# Side-chain substitutions in a minibinder against a phage peptidase M15A domain protein

The target was a peptidase M15A C-terminal domain-containing protein from unclassified Caudoviricetes: MKHNAWFDDTPGKDVKLRCSCGCGATITDDRLILLITCARLHFRQPVTVTSGYRCEAYNKKAGGASKSQHLMGGAIDFQVKGVTPDEVQKWFIANFPKVTVGRGKTFTHIDLRKDRIVFDY

The starting design was a 79-residue minibinder: DEELEELFDDLEDLMEVMKRNGHSDEDFDELADAFVNLVYARIQSESDDDEDEEERRRRYRRIRRRVKRILRRFRRRNR

Here is the predicted structure of the unmutated complex.
């Protein structure tokens, strides 16, 4: 599906929103696309999705938690070119009180779990 | 259609964030276009039944009109 000019998970295009195992499954929450689109507009830099949907088999292989939000298509890990993960994380924390933020050293994790938290990897 | 109402609420919240961050009219337009594209894709994936095509077109028109009303609240006018 082509979400907009920057994020296109149509088969044969950007596969990072889809599970990295090649099963073809992709994210299921449109609000996540809107959030990384906001980040793209705010930072004026390319946003690179590093992980979207993870099927159970791939999540286990990748060392992810058994209750990972990526398993349900409800999470995105991403980077912003030329902007530190710390700056991206602080911006999300300050501006989106309902968005869970995972603070990676090299990436930012967002998800929309019911009770928002901020956590470190 | 409670899910769609939640998406419109989310659009307004996102635009408020952009307003607080000093974004331009072009940025609001870009977010609105992204929103419309996501909603159209969602509606299309729910059914591809040709018998419902006219109803889908009416729904698309309502969605675009509502997005334009939201945009008018955030865009600067008379420039």

The site centred on a helical, nonpolar stretch of the target, comprising Leu34, Cys38 and Leu41, with Phe96 nearby. Around it lay the target's charged Arg31 and Arg44 and polar His42 and Asn95. The binder covered this surface with its first two helices. Every structure and binding outcome here came from computation rather than experiment.

Each mutant was built from and compared with the incumbent, the best design up to that point.

## Leu14Ile, Leu31Gly, Ala34Ser and Ala41Gly

These substitutions gave a predicted loss. Binder Leu14 had rested against target Leu34, Cys38 and Phe96, and binder Leu31 against target Leu41. The mutant could not be placed reliably. Glycine removes packing surface and tends to loosen helices, which may have contributed.

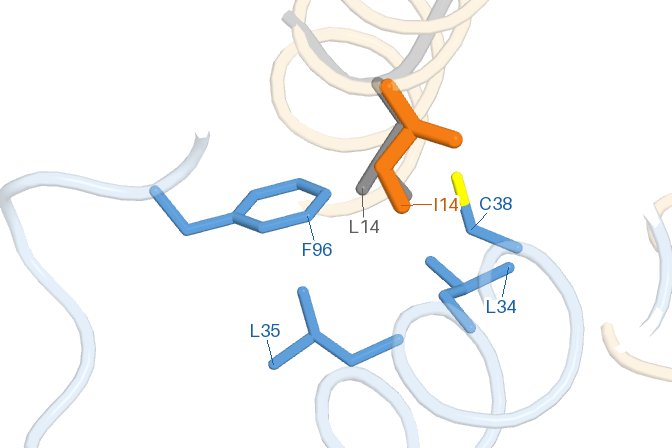
Leu14Ile is shown with the old side chain gray, the new one orange, and target Leu34, Leu35, Cys38 and Phe96 blue. The close-ups each come from a single predicted structure, whose polar contacts are dashed; the text goes by what most predictions agree on, which may be fewer bonds.

## Val17Arg, Leu38Ile, Ala41Asp and Arg42Val

Predicted affinity fell sharply. Binder Val17 had touched target Asn95 and Phe96, and binder Ala41 had touched target Met1. Charges may have suited these packing positions poorly, but no dependable binding geometry emerged to show it.

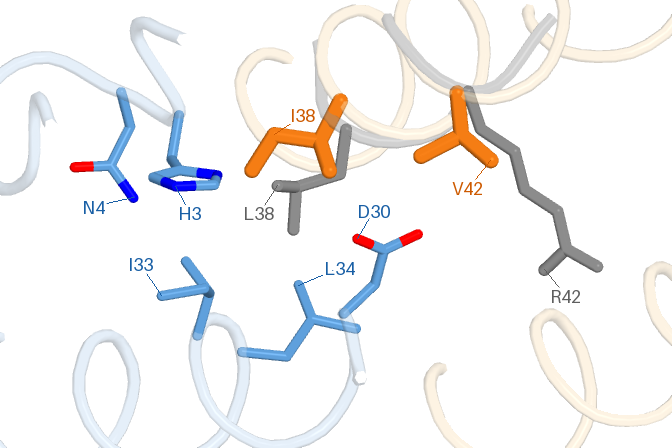
Leu38Ile and Arg42Val are superimposed on the incumbent's pose near target Asp30, Ile33 and Leu34.

## Leu14Phe, Val17Trp, Asn37Leu and Leu38Lys

This mutant was predicted to bind far more weakly, and its placement was uncertain. Binder Leu38 had covered target His3, Ile33 and Leu34, a largely nonpolar patch unlikely to welcome lysine. The two new aromatic rings could also have crowded the first helix's contact face.

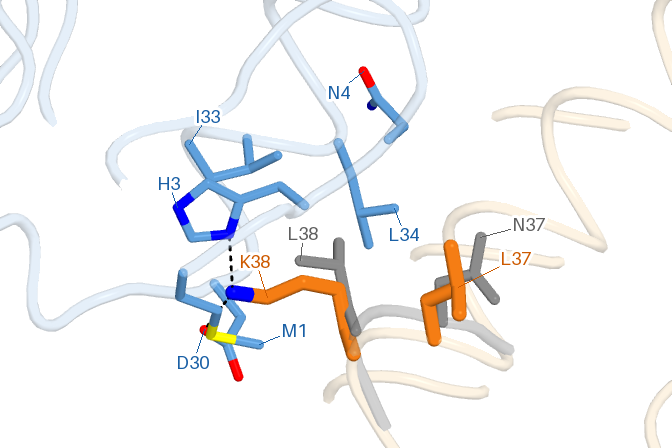
Leu38Lys and Asn37Leu appear with target His3, Asp30, Ile33 and Leu34.

## Ala34Val and Arg79Gln

The pair produced a predicted gain and was carried forward. Binder Ala34 had only grazed target His3, Asn4 and Thr37, whereas the larger valine packed against Asn4. Binder Leu31 also reached target Thr37, while binder His23 gained contact with target Leu41 but lost its hydrogen bond to target His42. Binder position 79 had no persistent contact before or after, so valine was the likelier cause, although it was not tested alone.

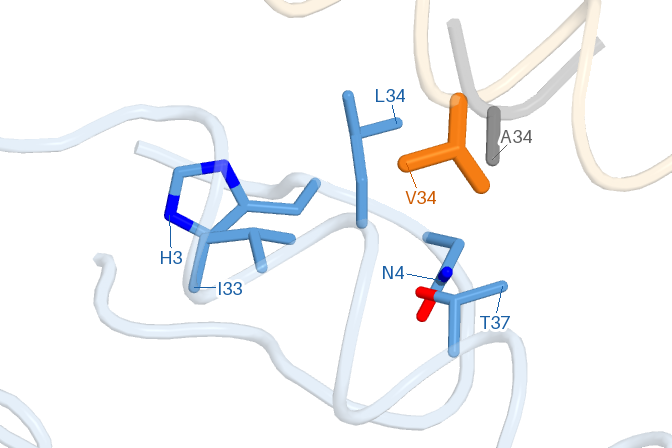
Ala34Val is shown among target His3, Asn4, Ile33, Leu34 and Thr37.

## Leu14Val, Asn37Ser, Ala41Gly and Asp50Ser

Predicted affinity rose, and all four substitutions entered the incumbent. Binder Ser37 hydrogen-bonded to the backbone of target His3, a residue the asparagine had scarcely reached, and binder Arg20 bonded to the backbone of target Asn95. Binder Val14 retained only target Cys38, binder Gly41 gave up target Met1, and binder position 50 stayed out of steady contact. The new hydrogen bonds may have outweighed the reduced packing.

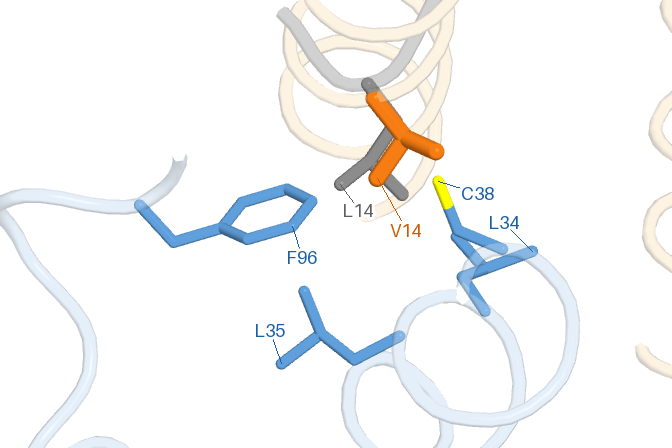
Leu14Val appears beside target Leu34, Leu35, Cys38 and Phe96.

## Leu7Val, Leu11Phe, Phe35Lys and Leu38Ile

The predicted effect was negative. Shortening binder Leu7 removed its contacts with target Asp30 and Arg31, and binder Lys35 merely brushed target Leu34, where phenylalanine had packed. Binder Phe11 and Ile38 kept their predecessors' contacts, but binder Asp10 lost its salt bridge to target Arg31. Together, the losses probably outweighed packing gained elsewhere.

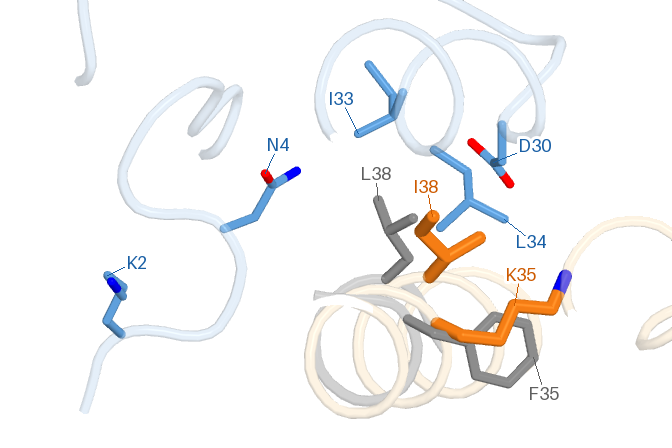
Leu38Ile and Phe35Lys are drawn with target Asp30, Ile33 and Leu34.

## Asp10Met

With Asp10Met alone, the binder was predicted to bind more tightly, and it became the incumbent. Aspartate had formed a salt bridge with target Arg31. Methionine still lay against that arginine and also reached target Leu34, Leu35 and Leu112. Binder Leu7, Val14 and Met18 gained packing too, although binder Arg20 lost its hydrogen bond. Covering the leucine cluster with a flexible, nonpolar chain was apparently worth more than the charge pair.

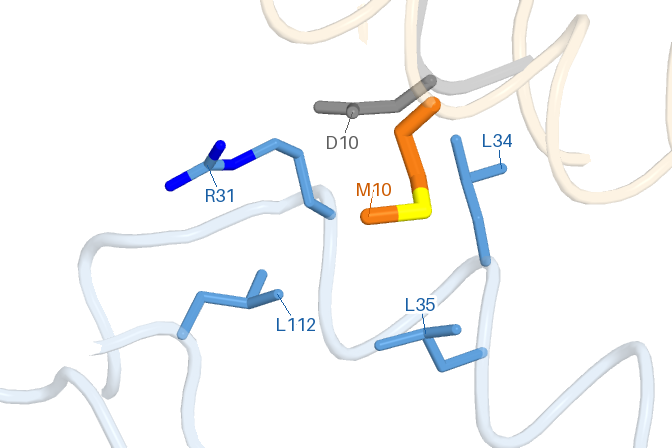
Asp10Met is shown with target Arg31, Leu34, Leu35 and Leu112.

## Leu31Met and Arg42Ile

Predicted affinity hardly moved, so the incumbent stayed. Binder Met31 kept leucine's contacts with target Leu34 and Thr37 and added target Cys38 and Leu41. Replacing binder Arg42, however, removed a salt bridge to target Asp30. The effects may have cancelled, or both may have been small.

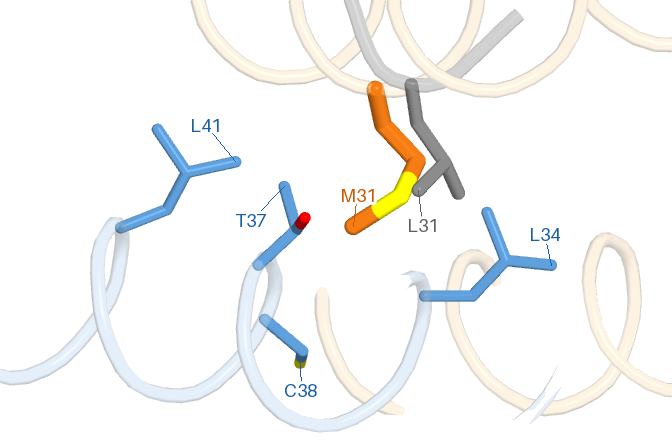
Leu31Met appears with target Leu34, Thr37, Cys38 and Leu41.

## Asn21Gln and Arg42Tyr

The predicted effect was roughly neutral, and neither substitution was kept. The longer binder Gln21 preserved the hydrogen bond to target Asn95 and added one to target His42. Binder Tyr42 lost arginine's salt bridge to target Asp30, possibly offsetting that addition.

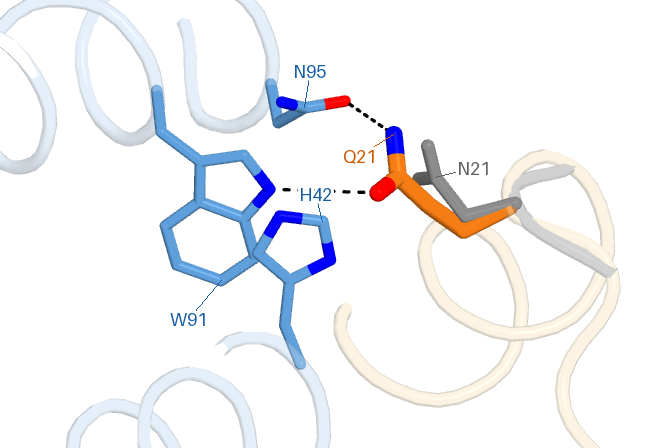
Asn21Gln is drawn beside target His42, Trp91 and Asn95.

## Leu7Gln, Val17Thr, Met18Ile and Leu31Phe

A large predicted loss followed. All four original residues had packed against the target, including binder Leu7 on target Leu34 and binder Val17 on target Phe96. Two became more polar and two changed shape. Without a trustworthy model of the complex, the cause remained unresolved.

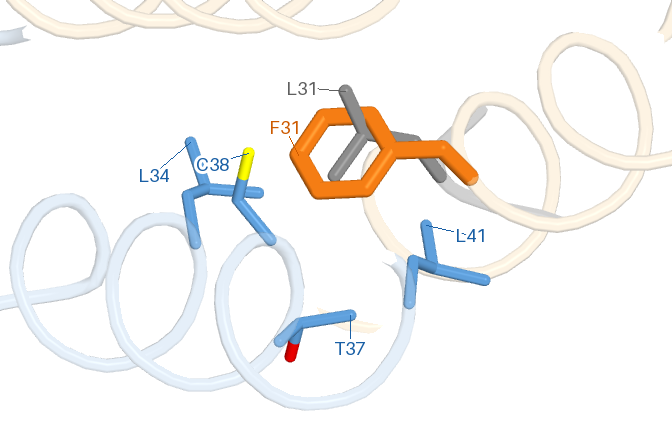
Leu31Phe is shown near target Leu34, Thr37, Cys38 and Leu41.

## His23Ala

His23Ala left predicted affinity essentially unchanged and was not adopted. The binder's loop histidine had leaned on target Leu41 and His42, whereas alanine made no lasting contact. Those interactions seemed dispensable, perhaps because binder Asn21 now packed against target His42.

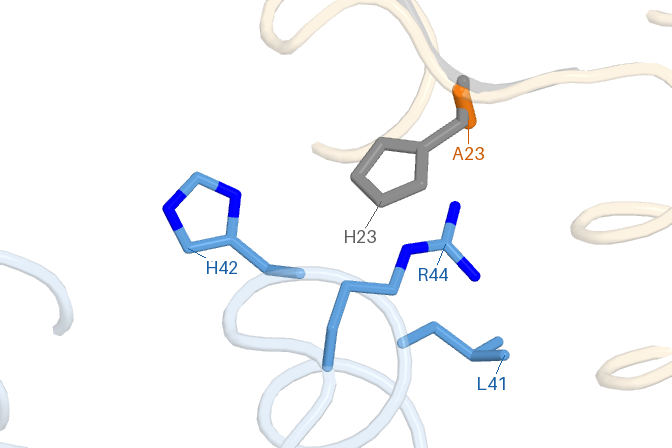
His23Ala appears with target Leu41, His42 and Arg44.

## Leu7Phe, Met18Trp, Val34His and Leu38Tyr

The predicted effect was strongly negative. Binder Tyr38 hydrogen-bonded to target Asp30, but it and binder Leu31 both lost target Leu34. Binder His34 exchanged target Asn4 for Trp6 and Leu41, binder Phe7 lost target Arg31, and binder Trp18 added target Cys38 and His42. Despite the new contacts, four bulky rings may have disturbed the seating of the helices.

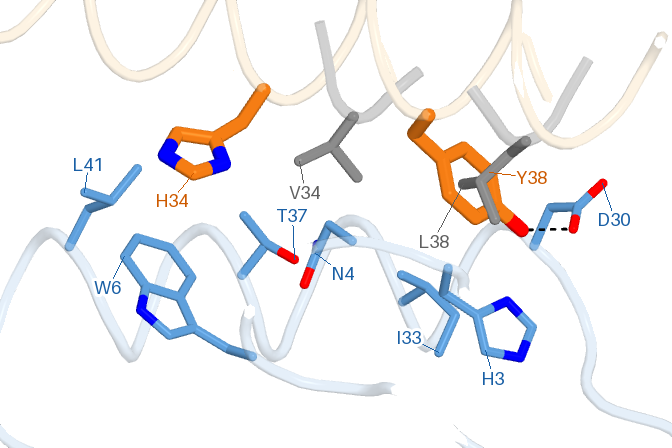
Leu38Tyr and Val34His are shown with target Asn4, Trp6, Asp30, Ile33 and Leu41.

## Val14Trp, His23Gln, Asp27Tyr and Leu38Ile

Predicted affinity fell steeply, and no convincing bound arrangement was found. Binder Val14 had sat among target Leu34, Cys38 and Phe96, where tryptophan was plausibly too large. Replacing binder Asp27 also removed the charge that had paired with target Arg44.

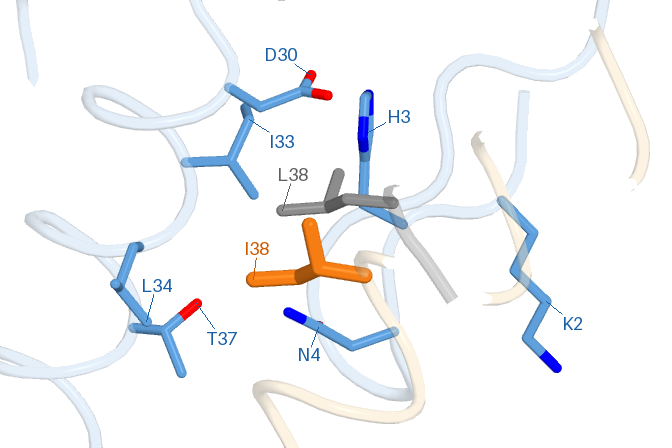
Leu38Ile is drawn near target Asp30, Ile33, Leu34 and Thr37.

## Glu30Val

The Glu30Val mutant was predicted to bind about as tightly as the incumbent, which remained in place. Both side chains packed against target Trp6 and Leu41, suggesting that the contact depended on carbon surface rather than charge.

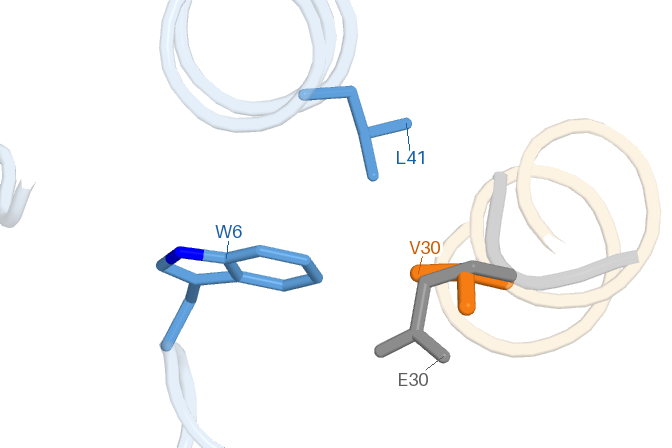
Glu30Val appears beside target Trp6 and Leu41.

## Leu38Ile

On its own, Leu38Ile made no appreciable predicted difference and was not retained. Both isomers covered target Asp30, Ile33 and Leu34. The predicted losses in earlier mutants containing it therefore probably involved the accompanying substitutions.

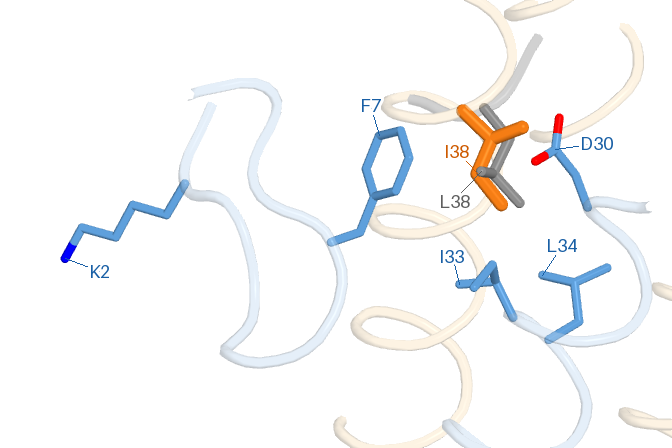
Leu38Ile is shown with target Lys2, Phe7, Asp30, Ile33 and Leu34.

## Leu11Ile, Asp27Tyr, Glu30Asp and Leu31Met

This combination brought a large predicted loss. Binder Tyr27 replaced the salt bridge to target Arg44 with packing and a hydrogen bond. The shorter binder Asp30 no longer reached target Trp6 or Leu41, and binder Met31 left target Leu34 and Thr37 for Leu41. Binder Ile11 gained packing on target Leu34, apparently too little to compensate for the changes along the second helix.

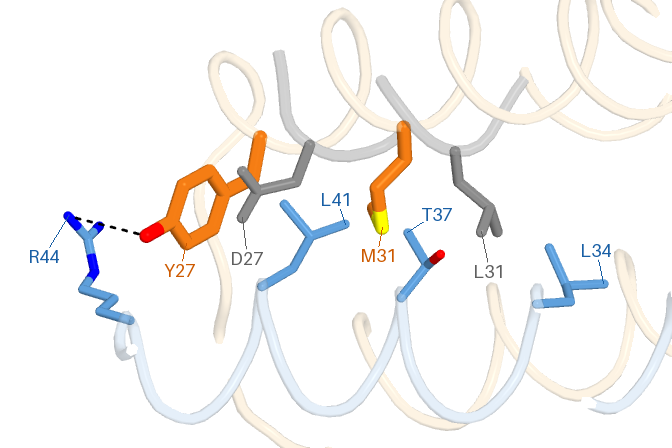
Asp27Tyr and Leu31Met appear with target Leu34, Thr37, Leu41 and Arg44.

## The resulting design and the target's preferences

The best design carried Asp10Met, Leu14Val, Ala34Val, Asn37Ser, Ala41Gly, Asp50Ser and Arg79Gln. It was predicted to bind far more tightly than the starting design, with a confidently modelled interface.

Its sequence was: DEELEELFDMLEDVMEVMKRNGHSDEDFDELADVFVSLVYGRIQSESDDSEDEEERRRRYRRIRRRVKRILRRFRRRNQ

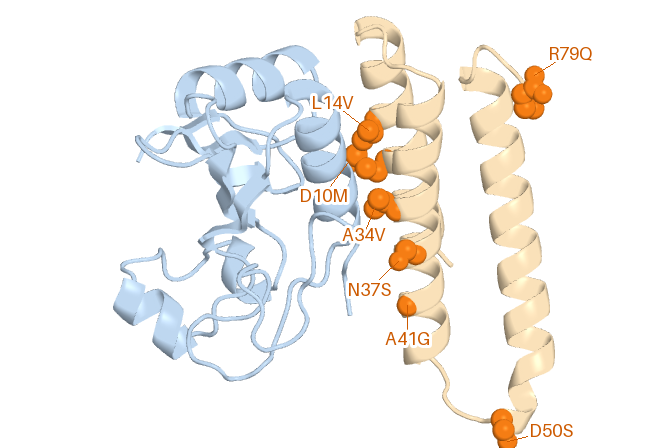
The whole complex is shown with the target pale blue, the binder pale orange and the substituted side chains as orange spheres.

The predictions favored moderately sized nonpolar side chains around target Leu34. On the binder's first helix, these were Leu7, Met10, Val14, Val17 and Met18, with methionine at position 10 the only substitution to give a predicted gain alone. On its second helix, Leu31, Val34, Phe35 and leucine or isoleucine at position 38 continued the surface, while position 30 accepted glutamate or valine.

Around that core, the favored design paired binder Asp27 with target Arg44, binder Arg42 with target Asp30, and binder Asn21 with target Asn95, although mutants lacking Arg42 could match it. The predictions disfavored combinations that put charges at binder positions 17, 35 or 38, added bulky rings to the packed face, or replaced binder Asp27 with tyrosine. Each of those cautions rested on mutants carrying several substitutions.